The target is a MutT/nudix family protein from the Terrabacteria group.

Target sequence, possibly a single domain: MEYIKWLRGKVGQDYVILNFAGAIIQDKLGRLLLQKRGDNHQWGFPGGCIEIGESAEETVIREVKEETGFDININGMIGVYSKYFHEYPNGDKAQTICVFFDCSLIGGEMKIDQSETLELEFFDIEQIPPLFHQQHCDALEDFLNNKRGVYR

Starting minibinder: QDSWEELIREFREIAKKLKDSLSKKTYILLIKLMTAANNNNSDEAIRVLKAFIAKLREANRSGSSNKSRRKRRNEKLLEQALQMLRREARQQ

Predicted complex (target, then binder):
Amino acid sequence: MEYIKWLRGKVGQDYVILNFAGAIIQDKLGRLLLQKRGDNHQWGFPGGCIEIGESAEETVIREVKEETGFDININGMIGVYSKYFHEYPNGDKAQTICVFFDCSLIGGEMKIDQSETLELEFFDIEQIPPLFHQQHCDALEDFLNNKRGVYR
Amino acid sequence: QDSWEELIREFREIAKKLKDSLSKKTYILLIKLMTAANNNNSDEAIRVLKAFIAKLREANRSGSSNKSRRKRRNEKLLEQALQMLRREARQQ
């Protein structure tokens, strides 16, 4: 089920509110997993749209498995990031709400779907590249400052 | 653009001169500045520079040592950051 595609079929390119779940995933060395997006060639945290019938927790586990091949344990919620705006190259417009989770890598094997994800890499904190949106930067900042349960 | 690259370079130079604990916190601001540059978002760049200036001011207040080399260095870095903010604000 592709909620965004269904919704756009009904409303076109008008502003809509979309709900996402995202994961900040730490490996045993304290490095963070980022994916280079196929749509804009920029780096971001794994995650995706919450589908009808899913919780944010279910969404993030499913999206990480689909996008990266990895299995994760959720340590807790970093926060909710709700006043962020994106205008896509095709003309679609959205206010995005993302629930970000603090996660640990627990298994699976890296699997890159070249159609949606160009690269997957674990970065040392000091080597993290620019991210595709300030929403992800704000979540990273809260994570690194050990803030949890934030509302933005 | 050339102005974004210069802004990021100046920020990196200031960040390198900071003490370890403050330098870690400024790296997040560097990521935000680079993200704003990639998105050509001057309003966000100004917000980042203002946040950076606030951190530098806080560090100067919490430095209790009179005549500290660290405090004098941080005051010079604050002046540099203020000049960066003024230049970026004028470009709007």

All structures and binding effects here are computed, not measured, and may be mistaken.

## Mutant 1

Ala51Gln + Leu85Ala underperforms the starting design in silico and is dropped. These binder positions, in helices 3 and 4, make no lasting contact with the target before or after, so the interface does not explain the loss. One or both mutations may disturb the packing of the binder's own helices.

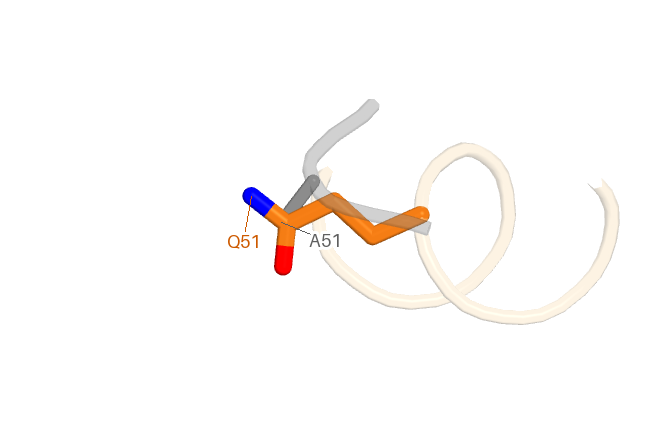
Ala51Gln, with the old side chain gray and the new one orange; target residues, blue in other close-ups, are too distant to appear. Here and below, any dashes link polar atoms that lie close in one sampled model; the text follows the consensus of the predictions, so the two can differ.

## Mutant 2

Ile31Phe + Lys32Ile + Asn38Arg is far inferior to the starting design by the score and is discarded. All three lie in binder helix 2. Originally Ile31 rests against target Ile128, Asn38 against target Pro130, and Lys32 forms salt bridges with target Asp138 and Glu141. The mutant cannot be placed reliably on the target. Losing the positive charge is a plausible cause, but the bulkier side chains at 31 and 38 could also contribute.

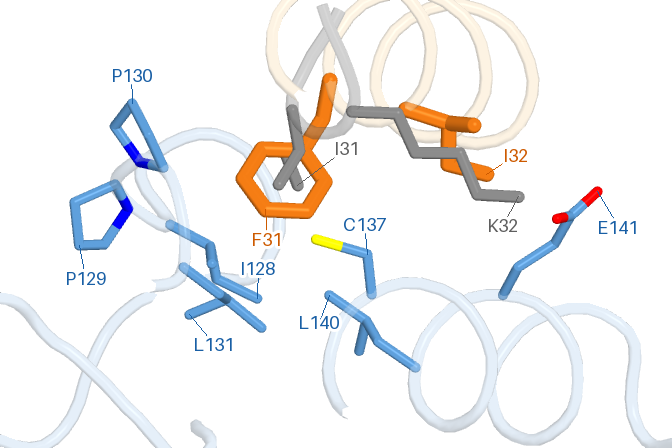
Ile31Phe and Lys32Ile, with target residues including Ile128, Pro130, Cys137 and Glu141.

## Mutant 3

Lys32Tyr is predicted to weaken binding greatly, so the starting design stays. Besides its salt bridges, binder Lys32 lies against target Cys137 and Glu141 and makes a backbone hydrogen bond to target Gln134. With tyrosine, no dependable bound structure emerges. This acidic patch probably needs the flexible reach and positive charge of lysine, which a neutral ring cannot supply.

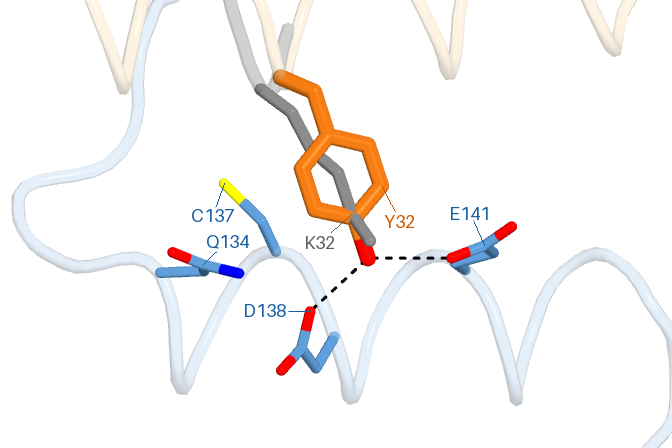
Lys32Tyr beside target Gln134, Cys137, Asp138 and Glu141.

## Mutant 4

Asp20Gly + Val48Phe outperforms the starting design in silico and becomes the best design so far. Binder loop position 20 has no persistent target contact as either residue. In helix 3, the larger Phe48 just grazes target Gln134, which valine did not engage. Meanwhile binder Tyr27 loses its hydrogen bonds to the backbone of target Glu126 and Ile128, and binder Lys32 loses its packing against target Glu141. The ring may fill space at the interface edge, or glycine may relax the loop, but neither is tested alone.

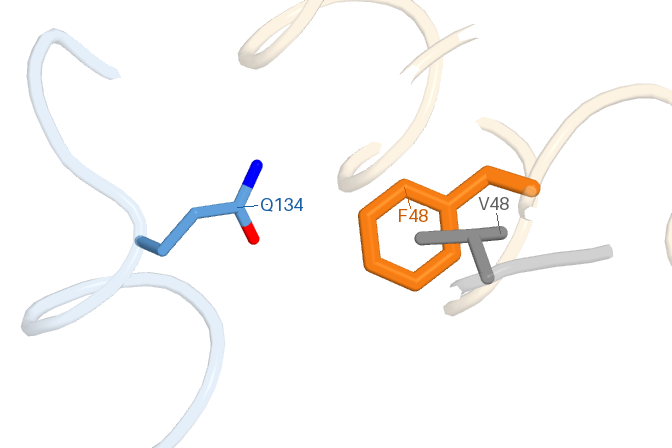
Val48Phe with target Gln134.

## Mutant 5

Phe11Leu + Lys19Arg + Asn38Gln is superior by the score to the best design so far, and all three mutations are kept. Binder position 11, in helix 1, stays off the target, while loop position 19 only brushes target Glu126 with either side chain. Gln38 keeps the contact with target Pro130, adds one with target Gln42 and hydrogen bonds to the backbone of target Leu131. Its extra methylene seems to bring the amide within reach of that backbone, a likely source of the gain, though the other mutations may share in it.

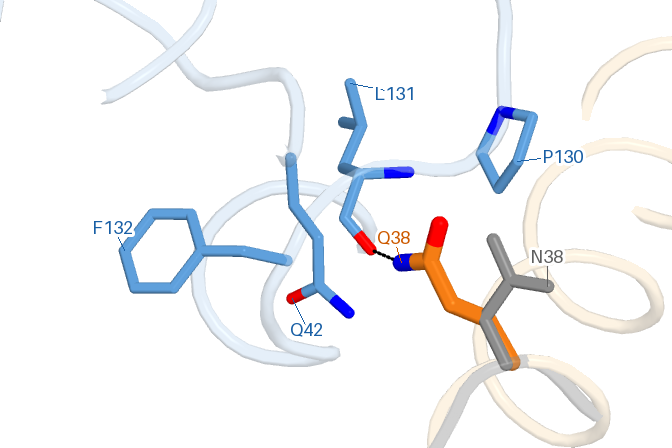
Asn38Gln among target Gln42, Pro130, Leu131 and Phe132.

## Mutant 6

Glu6Arg + Arg73Ala scores about level with the best design so far and is not kept. Neither binder position, in helices 1 and 4, engages the target before or after, which may be why reversing one charge and removing another has little net effect.

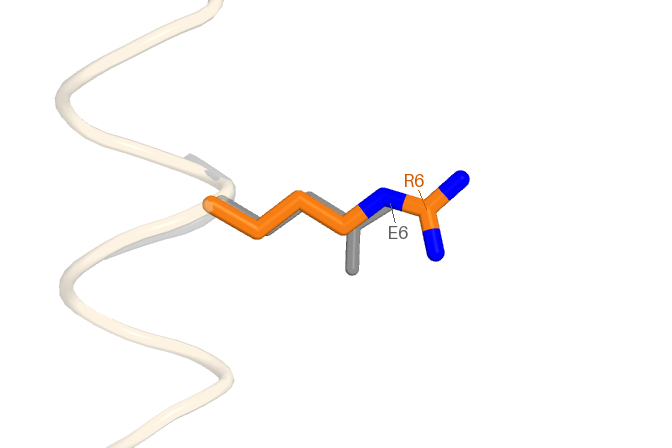
Glu6Arg, with no target residue near enough to draw.

## Mutant 7

Lys32Thr + Thr35Asn underperforms the best design so far by a wide margin in silico and is dropped. Binder Thr35, in helix 2, hydrogen bonds to the backbone of target Leu131 and nestles among that residue, His133, Gln134 and Cys137. The mutant has no trustworthy placement. Asparagine may fit this niche poorly, and a short, neutral threonine at 32 cannot form the salt bridges. Their separate costs are unknown.

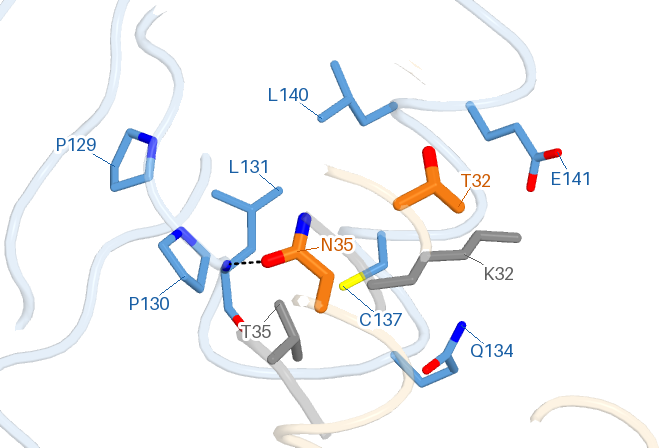
Lys32Thr and Thr35Asn, with target residues including Leu131, Gln134, Cys137 and Glu141.

## Mutant 8

With Arg12Tyr + Thr35Tyr + Glu44Ala, predicted binding is much weaker, and the best design so far stands. Beforehand, Arg12 in binder helix 1 only skims target Glu126, and Glu44 in helix 3 leans on target Gln134. The mutant's binding mode is too uncertain to assign contacts. A tyrosine ring crowding the snug site of binder Thr35 is the likeliest explanation, although this mutant does not isolate it.

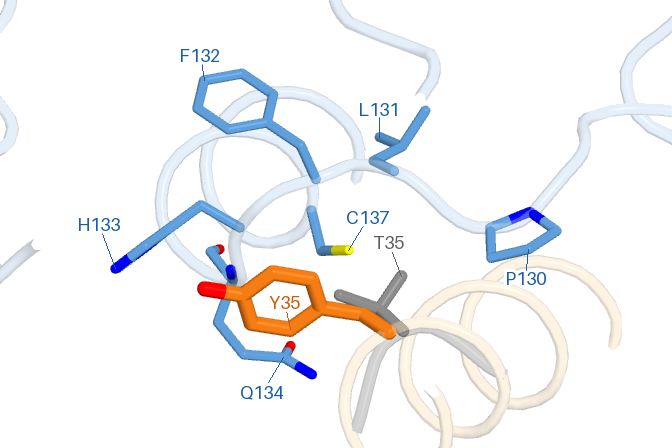
Thr35Tyr laid onto the earlier design's pose, with target Pro130 through Gln134 and Cys137.

## Mutant 9

Asn40Gln is predicted to strengthen binding and joins the best design so far. This binder loop residue holds no steady contact with the target in either form. Elsewhere, binder Lys32 regains its packing against target Glu141, and binder Glu44 eases away from target Gln134. The benefit may be indirect; the contacts do not clearly explain it.

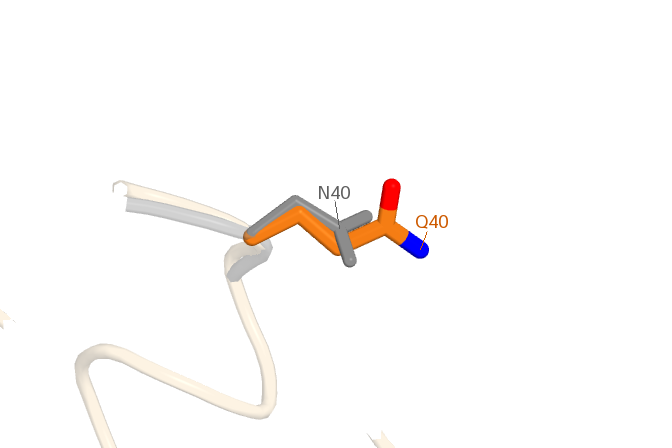
Asn40Gln, with no target residue in drawing range.

## Mutant 10

Tyr27Ile leaves predicted binding about unchanged and is not adopted. In the best design so far, this helix 2 tyrosine rests on target Glu126. Isoleucine keeps that contact and adds target Ile125, while binder Gly20 gains a backbone hydrogen bond to target Glu126. The site appears to accept either an aromatic or a branched aliphatic side chain.

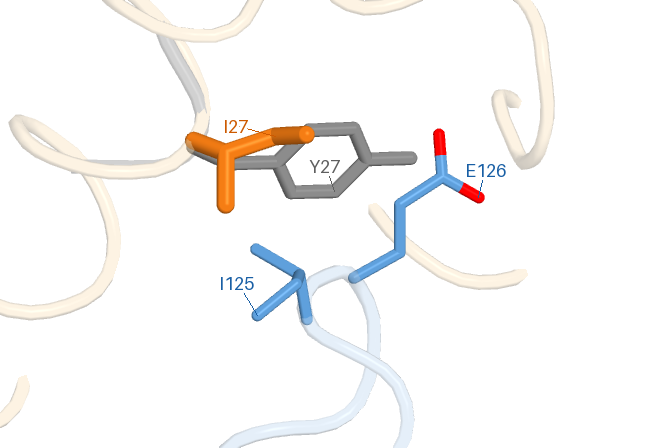
Tyr27Ile next to target Ile125 and Glu126.

## Mutant 11

Met34Gln is inferior by the score to the best design so far, so methionine stays. Both side chains reach from binder helix 2 to target Pro130, but a polar amide is probably a poorer partner for the nonpolar proline ring. Binder Glu44 also returns to target Gln134, and binder Lys32 loses its packing against target Glu141.

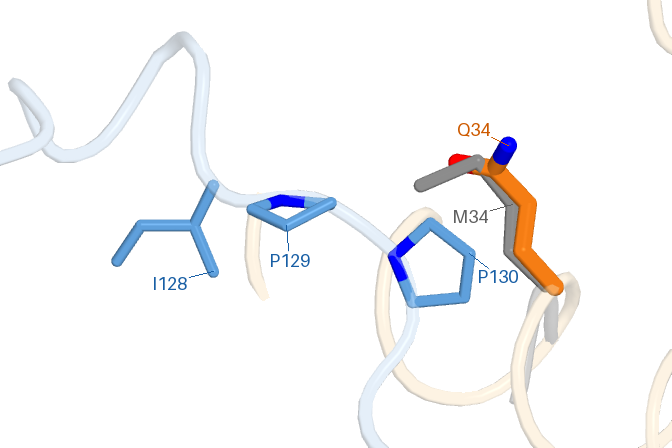
Met34Gln with target Ile128, Pro129 and Pro130.

## Mutant 12

Glu44Ala roughly matches the best design so far in silico and is not carried forward. Binder Glu44 by now only brushes target Gln134, and alanine gives up that contact. Binder Lys32 again loses its packing against target Glu141, here at no evident cost. This suggests that the same loss does not explain mutant 11, and that Glu44Ala was not the main problem in mutant 8.

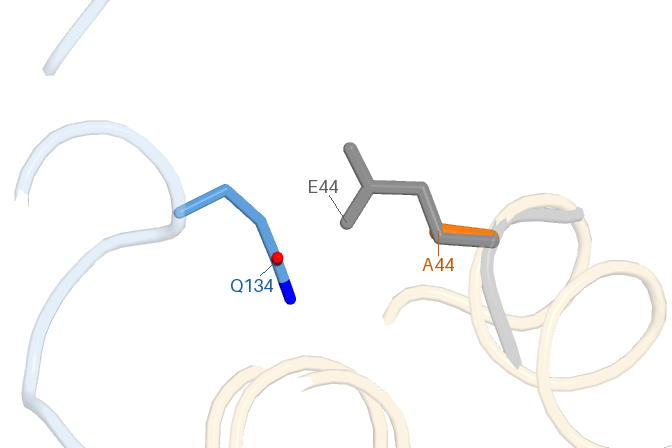
Glu44Ala near target Gln134.

## Mutant 13

Ser62Ala + Leu78Ala is predicted to weaken binding relative to the best design so far and is dropped. Both binder positions, in helices 3 and 4, remain off the interface, and a new contact between binder Arg19 and target Gln127 does not account for the decline. As in mutant 1, a helix 4 leucine is shortened, possibly loosening the fold.

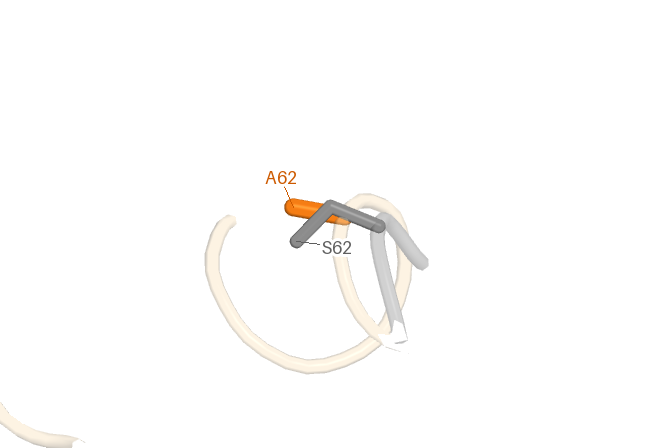
Ser62Ala, with no target residue close enough to show.

## Mutant 14

Ala54Gly makes little difference to the score, and the best design so far is retained. Neither residue at this helix 3 position engages the target. Binder Phe48 stops packing against target Gln134, which suggests that this contact contributes little by itself.

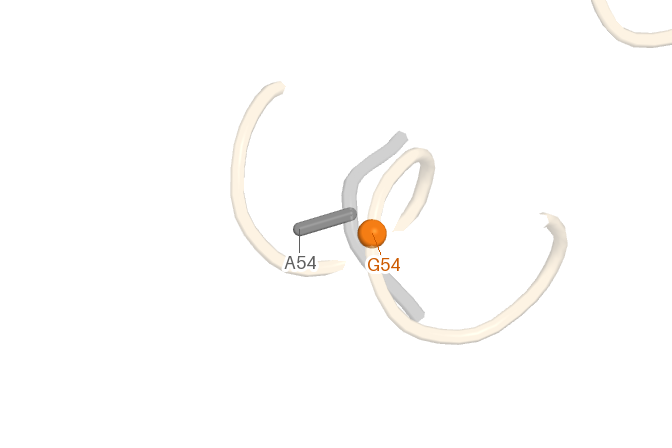
Ala54Gly, with the target too far away to draw.

## Mutant 15

Glu10Ala + Tyr27Ile + Lys55Gln performs on a par with the best design so far in silico and is set aside. Binder Ile27 again meets target Ile125 and Glu126, and the backbone hydrogen bond from binder Gly20 reappears. Positions 10 and 55, in binder helices 1 and 3, stay clear of the target, and their charges seem dispensable in this combination.

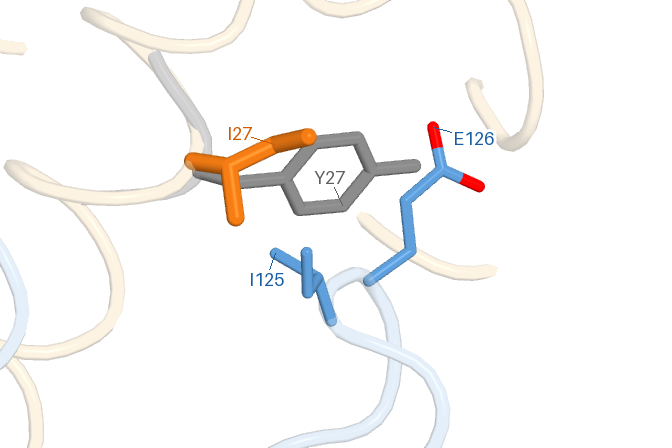
Tyr27Ile with target Ile125 and Glu126.

## Mutant 16

Tyr27Ile + Arg86Gln is comparable by the score to the best design so far and is not kept. Binder position 86, in helix 4, has no stable target contact either way. Binder Ile27 and Gly20 repeat their added contacts, while Lys32 loses its packing against target Glu141. In every mutant carrying Tyr27Ile, the new contacts bring no net predicted gain.

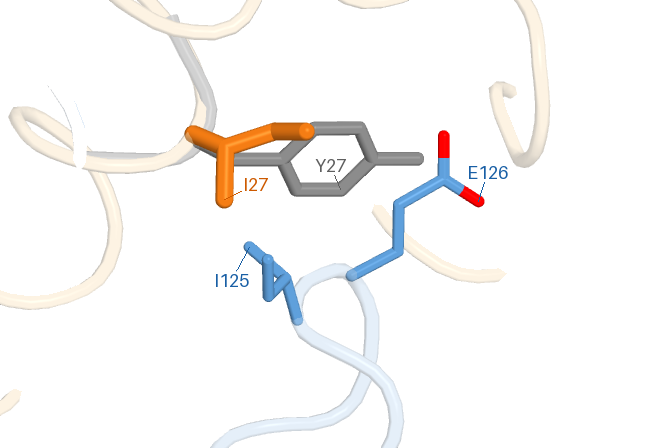
Tyr27Ile alongside target Ile125 and Glu126.

## The final design and the target's preferences

The best design overall is mutant 9, which carries Phe11Leu + Lys19Arg + Asp20Gly + Asn38Gln + Asn40Gln + Val48Phe. It far outperforms the starting design in silico, and its interface is modelled with confidence.

Final sequence: QDSWEELIRELREIAKKLRGSLSKKTYILLIKLMTAAQNQNSDEAIRFLKAFIAKLREANRSGSSNKSRRKRRNEKLLEQALQMLRREARQQ

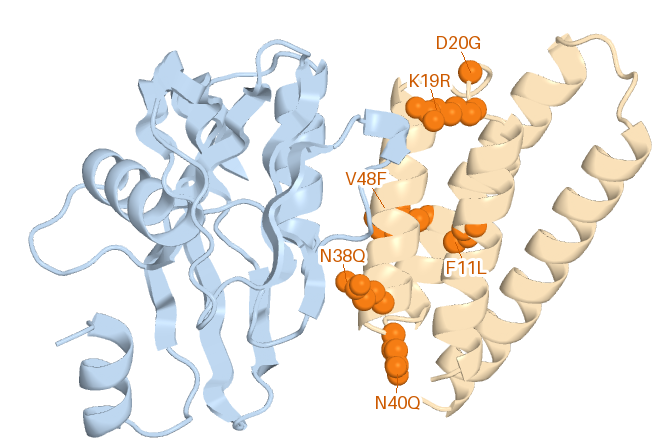
The final complex, with the target pale blue, the binder pale orange and side chains that differ from the start as orange spheres.

The predictions favor an interface carried by binder helix 2. The clearest preferences are lysine at 32, facing target Asp138 and Glu141, and a nonpolar side chain such as methionine at 34, on target Pro130. A compact threonine at 35 and a glutamine at 38, both hydrogen bonded to the backbone of target Leu131, also appear favored, though only combined mutations test them. Position 27 accepts tyrosine or isoleucine.

In the final model, binder Ile28 and Ile31 cover a largely hydrophobic surface that includes target Leu144, Ile128 and Leu131. Binder Lys24 and Asn39 hydrogen bond to the backbone of target Leu144 and Phe132, respectively, and binder Phe48 lies against target Gln134. None of these is tested alone. Off the interface, glutamine is favored over asparagine at binder position 40.

The predictions argue against removing the charge at binder position 32 or making 34 polar. More tentatively, they also disfavor enlarging Thr35 and trimming the leucines of helix 4.